# Reshaping a nanobody against the UPF0235 protein EYQ81_13020

The surface that the nanobody covered on EYQ81_13020, a UPF0235 protein from Alphaproteobacteria, comprised the end of a lysine-bearing helix, the short glycine-alanine-glutamate loop that follows it, and the neighbouring C-terminal helix with its lead-in. All structures and outcomes here came from structure prediction, and none was tested experimentally.

Target: MPTFQLPFTIRGDRVRVLVRVTPKASRIEVSGTELGADGRTYLKVRVTTASENGKANRAVIKLLAKLWGAEVTLISGATARLKALVISGDATSQLRHLQEWLKQHQTGAH

Starting nanobody: QVQLVESGGGLVQAEGSLRLSCLVSGDWSSAYFVGWYRQAPGKQREFVARITYDGRLIYADSVRGRFTISKDNSKKTLYLQMGSLQPEDTAVYYCRLLNDGSYWGQGTQVTVSS

Here is the predicted structure of the unmutated complex.
Amino acid sequence: MPTFQLPFTIRGDRVRVLVRVTPKASRIEVSGTELGADGRTYLKVRVTTASENGKANRAVIKLLAKLWGAEVTLISGATARLKALVISGDATSQLRHLQEWLKQHQTGAH
Amino acid sequence: QVQLVESGGGLVQAEGSLRLSCLVSGDWSSAYFVGWYRQAPGKQREFVARITYDGRLIYADSVRGRFTISKDNSKKTLYLQMGSLQPEDTAVYYCRLLNDGSYWGQGTQVTVSS
């Protein structure tokens, strides 16, 4: 059963991923999900880099591309802690992959 | 620097099988994934299958159950075993490696006749 509170949404031939980034954290990690004030769910991502000159953006993209084994690009929020990313390709197969990945990581958090 | 060379394409009858290979030279071990894409005439290039760095296999819905992706790390070679081929599988097939860069092969033609 899919949940409507996932940070993943199909947009055409791509999957949009919403993230909330915490820079200057003690470690690089994905730390779960959270409901934003806008009613949308965000994937919480911590990076050790500062947010200046796109360093946090590159760190987030690198982390998620590696974790998902996928091509990840930033589409909005370059200077904001709330960011939108996309994963290209077959949107249905990518969404299934991300949902399975998230279930494993949310389950691992408990 | 990474270079990829596909081989194994050709003409095959519907319901037939074909095995594609992709030899990778350069930095194989840094890949976030290695995978296959295809492009039919007049269409956009589409995802077929990939292997992530930690060994997960991801397939497009149109090929699940018919195609098998695999790799041989010692040979730096990626494979695509294609079974139950249909005319809709006719395309140029491209090998791809993604790390901090994005690298593509030249493509190999697969033609499935009815």

Numbering is sequential along each chain, rather than by an antibody scheme. At the start, the binder's Y32 and Y53 leaned on target K66, while its F33, R50 and T52 gathered around target G69. Binder R56 and I58 reached target H97, and CDR3 formed salt bridges to target K62 and E71. Each mutant was built on and compared with the template, meaning the best design so far. Swaps always refer to the binder.

## 1. Y32->V/R50->K/T52->S

Y32->V/R50->K/T52->S gave a large predicted loss, and the mutant could not be placed reliably. In the template, binder Y32 in CDR1 lay against target A65 and K66. In CDR2, T52 touched target G69, and R50 hydrogen-bonded to the G69 backbone and target Q94. All the replacements were smaller, so they may have left this patch underfilled.

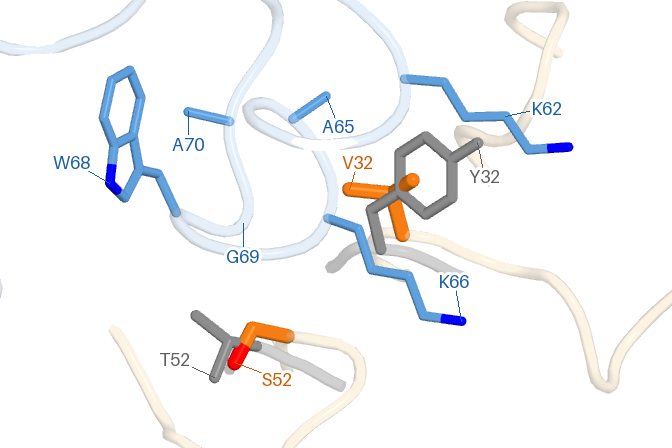
Y32->V and T52->S near target A65, K66 and G69, with old side chains gray, new ones orange and target residues blue. In every panel, a dashed line is a polar contact in that particular model; some don't hold up in repeat predictions, and the text doesn't count them.

## 2. Y32->N/Y59->A/L98->F

With Y32->N/Y59->A/L98->F, predicted binding was about unchanged, and the template stayed. Binder N32 kept target K66 but lost A65. In CDR3, F98 rested against target E71 as the leucine had, while position 59 in CDR2 still only grazed target S93. Small gains and losses could have cancelled.

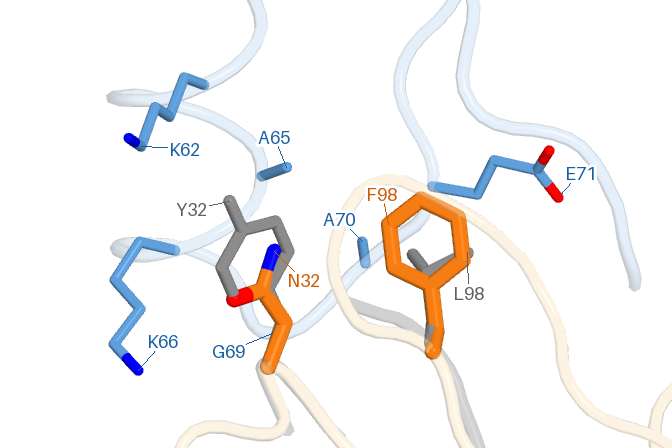
Y32->N and L98->F beside target A65, K66 and E71.

## 3. Y53->D/Y59->V/L98->F

The mutant Y53->D/Y59->V/L98->F was predicted to bind better and became the template. Binder D53 in CDR2 gave up the tyrosine's contact with target K66, V59 remained marginal, and F98 stayed against target E71. Binder I58 also picked up target S93. An aspartate near a lysine-bearing helix might help electrostatically, but no steady contact showed this. No single swap could be credited, and F98 had also been in the neutral mutant 2.

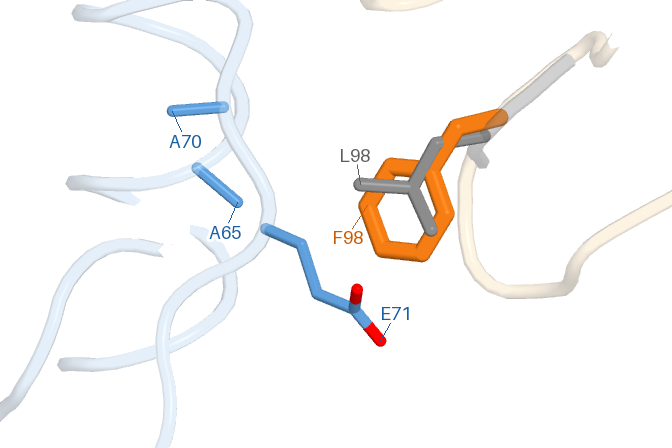
L98->F beside target A65, A70 and E71.

## 4. R96->K

R96->K alone brought a predicted gain and was carried forward. This CDR3 position formed a salt bridge with target E71 both before and after, and binder R56 lost some packing against target H97. The contacts did not explain the gain, though the shorter lysine may have fitted the space beside the glutamate more comfortably.

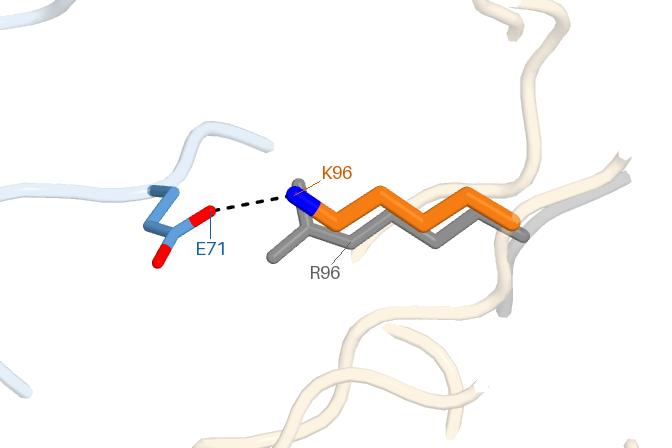
R96->K facing target E71.

## 5. R50->T/R56->H/S102->R

Predicted binding was far worse after R50->T/R56->H/S102->R, and the pose shifted. Binder T50 kept the bond to the target G69 backbone but lost Q94. Binder H56 held neither of the arginine's hydrogen bonds, to target H97 and the L67 backbone. In CDR3, R102 turned a glancing contact with target E71 into a salt bridge, which apparently could not offset the weakened CDR2 grip.

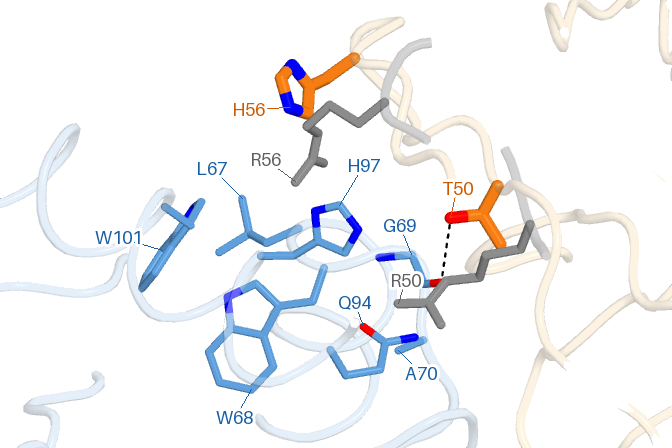
R50->T and R56->H near target L67, G69, Q94 and H97.

## 6. Y32->R/R50->Y/R56->P

Y32->R/R50->Y/R56->P produced a large predicted loss, with no dependable pose. Both CDR2 arginines had been hydrogen-bonding to the target, a role that tyrosine would fill poorly and proline not at all. Binder R32 would also have brought positive charge toward target K66. Any of these could have contributed.

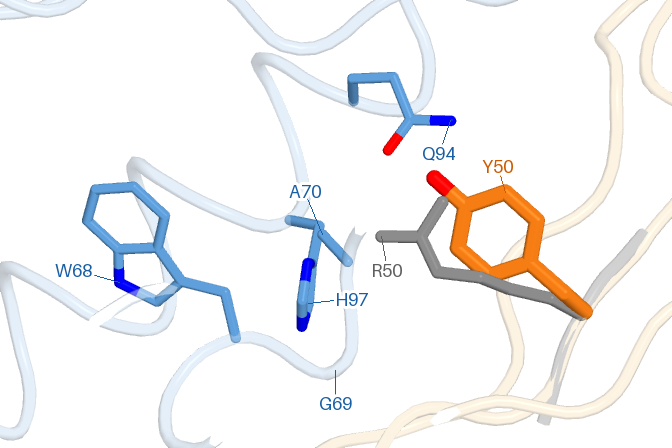
R50->Y near target G69, Q94 and H97, with the mutant laid onto the template's pose.

## 7. T52->V/D100->K/S102->P

For T52->V/D100->K/S102->P the prediction was much worse binding, and the docking became uncertain. Valine removed the binder's threonine hydroxyl beside target G69. In CDR3, D100 had only brushed target K62 in this template, but a lysine there risked repulsion. Proline at 102, near target E71, may have strained the binder's loop.

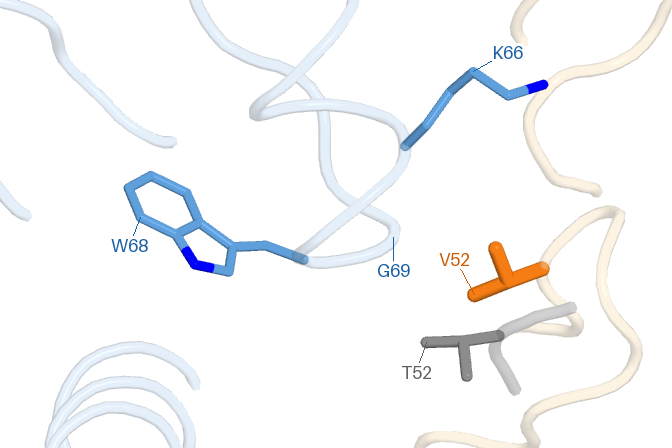
T52->V beside target K66, W68 and G69.

## 8. F33->E/I58->F/D100->N

A large predicted loss followed F33->E/I58->F/D100->N, and no trustworthy complex emerged. Binder F33 in CDR1 had covered target G69, A70 and E71, so glutamate plausibly cost packing and set acid against acid. The effects of enlarging binder I58, against target S93 and H97, and neutralising D100 could not be separated from that.

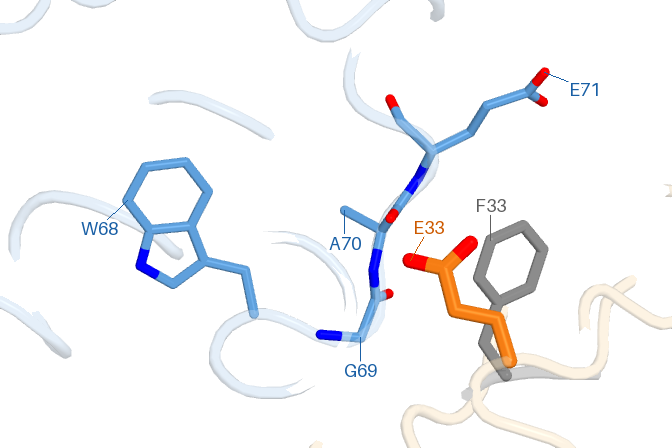
F33->E near target G69, A70 and E71, with the mutant laid onto the template's pose.

## 9. Y32->F/R50->K/I58->L

Y32->F/R50->K/I58->L was predicted to bind far worse, conservative as the swaps were. Binder F32 preserved the contacts with target A65 and K66. Binder K50 still bonded to the target G69 backbone but lost A70 and Q94, and L58 kept target H97 but lost S93. Lysine's single amine probably could not span the loop and helix as arginine's broad guanidinium had.

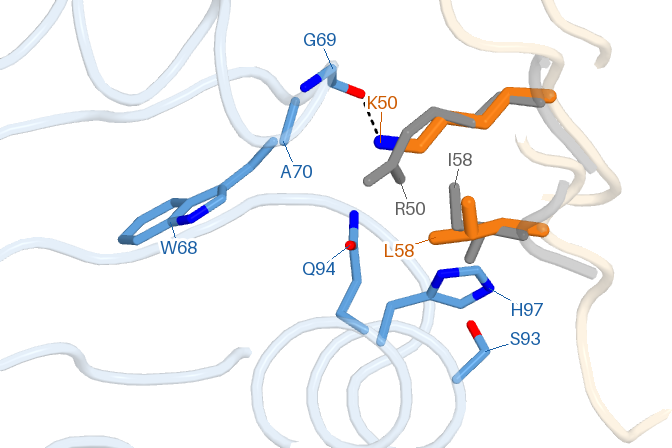
R50->K and I58->L among target G69, A70, S93, Q94 and H97.

## 10. F33->L/R50->H/R56->L

The outcome of F33->L/R50->H/R56->L was a predicted loss, with a shifted pose. Binder L33 kept target G69 and A70 but not E71. Binder H50 bonded to the G69 backbone and lay along that loop without reaching target Q94, while L56 traded the arginine's hydrogen bonds for contact with target W68. New contacts, including a hydrogen bond from binder Y37 to target E71, may have softened the loss.

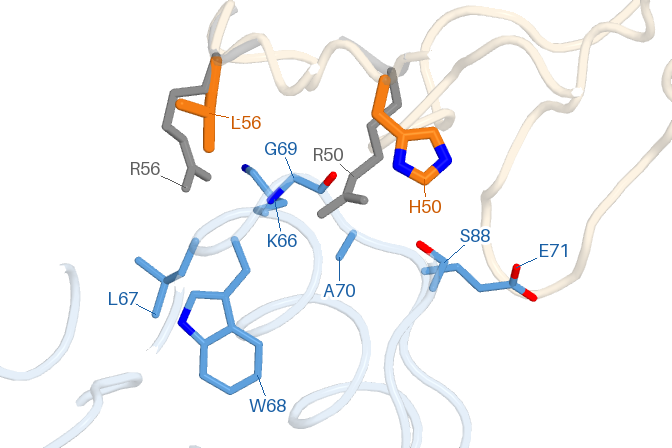
R50->H and R56->L near target W68, G69, A70 and E71, with the template laid onto the new pose.

## 11. R50->N/R56->P/D100->Q

R50->N/R56->P/D100->Q led to a large predicted loss. Binder N50 again held the target G69 backbone without Q94, P56 made no lasting contact, and Q100 merely skimmed target R58. As in mutants 5 and 10, binder I58 left target S93 and binder A60 left target D90, suggesting that the arginines had helped seat that edge of the interface.

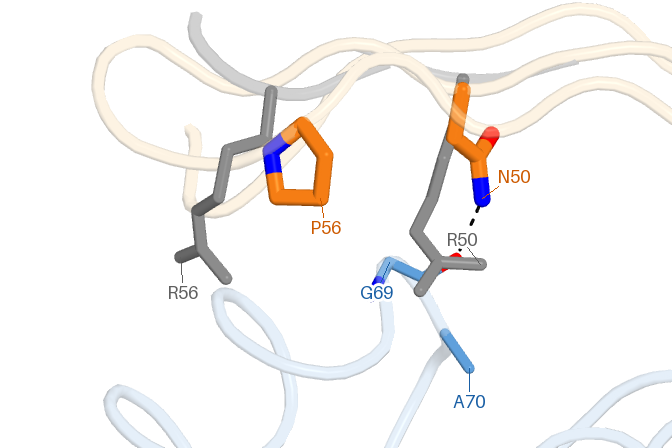
R50->N and R56->P with target G69 and A70, the template laid onto the new pose.

## 12. F33->Y/R50->H/D100->H

The mutant F33->Y/R50->H/D100->H was predicted to bind much worse, and its placement was unreliable. It added a hydroxyl to the binder ring covering target G69 to E71, shortened the link to target Q94, and removed the acid near target K62. H50 had docked in mutant 10, so the histidine alone was unlikely to explain the uncertain pose.

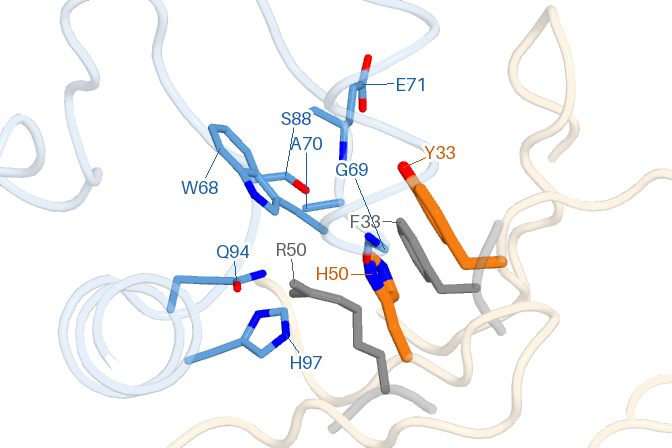
F33->Y and R50->H near target G69, A70, E71 and Q94.

## 13. T52->R/K96->R/D100->S

T52->R/K96->R/D100->S caused a large predicted loss and left the binding mode unresolved. Restoring binder R96 undid an earlier gain, but designs with that arginine had docked before. Crowding by binder R52, where a small threonine had met target G69, seemed a likelier cause, though losing the acid near target K62 may have added to it.

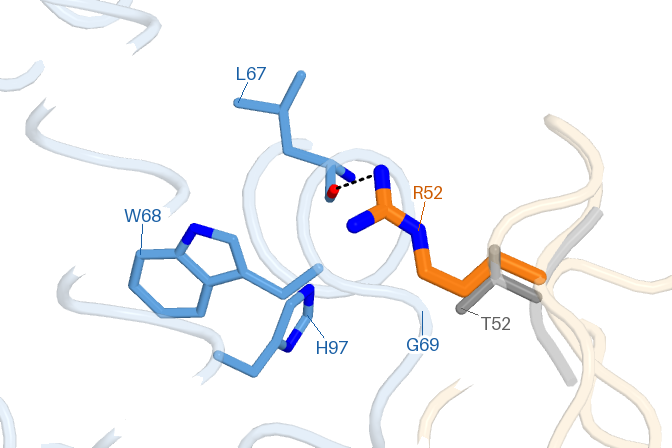
T52->R beside target L67, W68, G69 and H97.

## 14. F33->Y/R56->K/I58->V

Predicted binding fell sharply with F33->Y/R56->K/I58->V, and no convincing pose remained. Binder K56 offered fewer hydrogen-bonding options toward target L67 and H97, and V58 less bulk against target S93 and H97. Both mutants carrying Y33 lost their pose, hinting that the target loop accommodated the hydroxyl poorly, although the swap was never isolated.

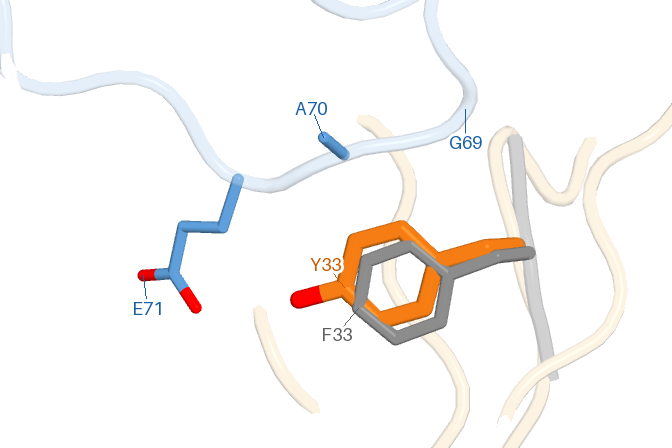
F33->Y near target G69, A70 and E71, with the mutant laid onto the template's pose.

## 15. D54->G/I58->F/V59->Y

D54->G/I58->F/V59->Y gave a predicted gain and became the template. The pose shifted, and binder F58 lay across target D90, S93 and Q94, where isoleucine had met S93 and H97. The restored Y59 made a backbone hydrogen bond to target D90. Binder R56 released the target L67 backbone but lay against H97 and formed a salt bridge with E100, while framework R64 paired with target D90.

Position 54 in CDR2 had no steady contact either way, though glycine may have eased the turn. F58 had also been in mutant 8, so the gain belonged to the combination.

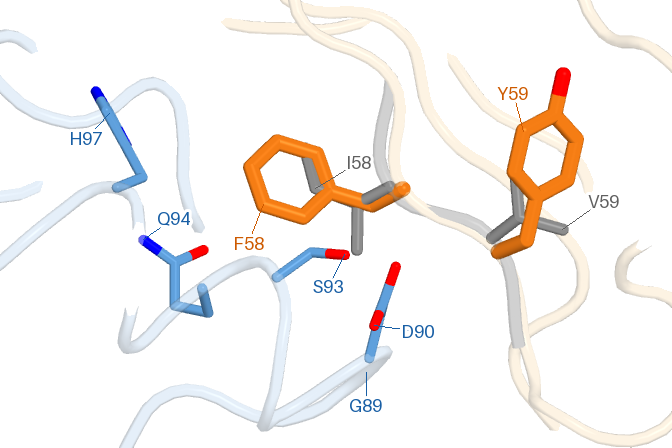
I58->F and V59->Y near target D90, S93, Q94 and H97, with the previous template laid onto the new pose.

## 16. V34->M

V34->M left predicted binding essentially level and was not kept. Neither side chain at this CDR1 position made steady contact with the target, which was consistent with the lack of effect.

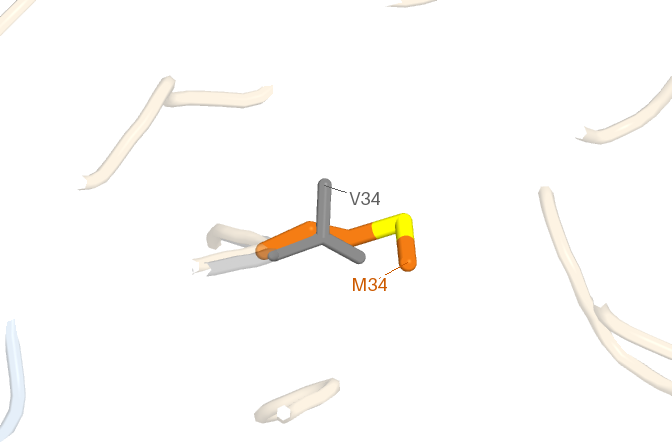
V34->M, with no target residue close enough to be drawn.

## The final design and what the target wants

Mutant 15 was the best overall, carrying Y53->D/D54->G/I58->F/R96->K/L98->F relative to the start. It was predicted to bind far better than the starting nanobody, with a confidently modelled interface.

Final nanobody: QVQLVESGGGLVQAEGSLRLSCLVSGDWSSAYFVGWYRQAPGKQREFVARITDGGRLFYADSVRGRFTISKDNSKKTLYLQMGSLQPEDTAVYYCKLFNDGSYWGQGTQVTVSS

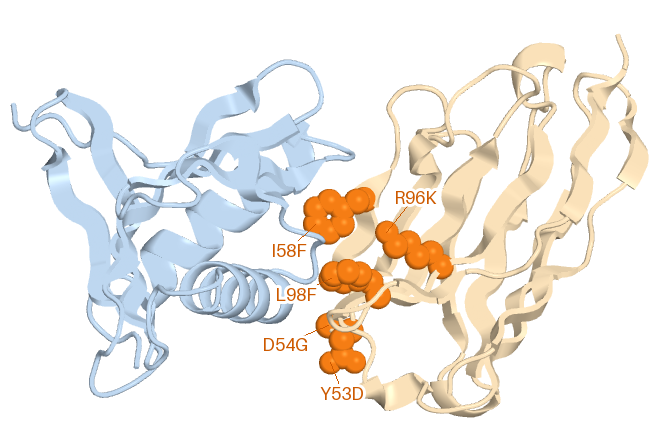
The final complex, with the target pale blue, the binder pale orange and side chains that differ from the start as orange spheres.

The predictions favored close cover of the target's G69 to E71 loop, with phenylalanine at binder position 33, a small threonine at 52 and arginine at 50 linking the G69 backbone to target Q94. Target E71 was best met by lysine at binder 96, the only gain traced to a single swap, with a hydrophobic residue at 98 alongside.

Toward the target's C-terminal helix, they favored binder R56 reaching H97 and E100, and, in combination with G54 and Y59, a phenylalanine at 58 spanning D90, S93 and Q94. Binder R64 supplied a counter-charge for target D90. On the lysine-bearing helix, the best design kept binder Y32 against A65 and K66, and D100 by K62.

The changes to avoid were replacements of binder R50 or R56, even by lysine, and of F33, T52 or D100. Every mutant containing one was predicted to bind worse, although each carried other swaps too, so the individual costs remain inferred.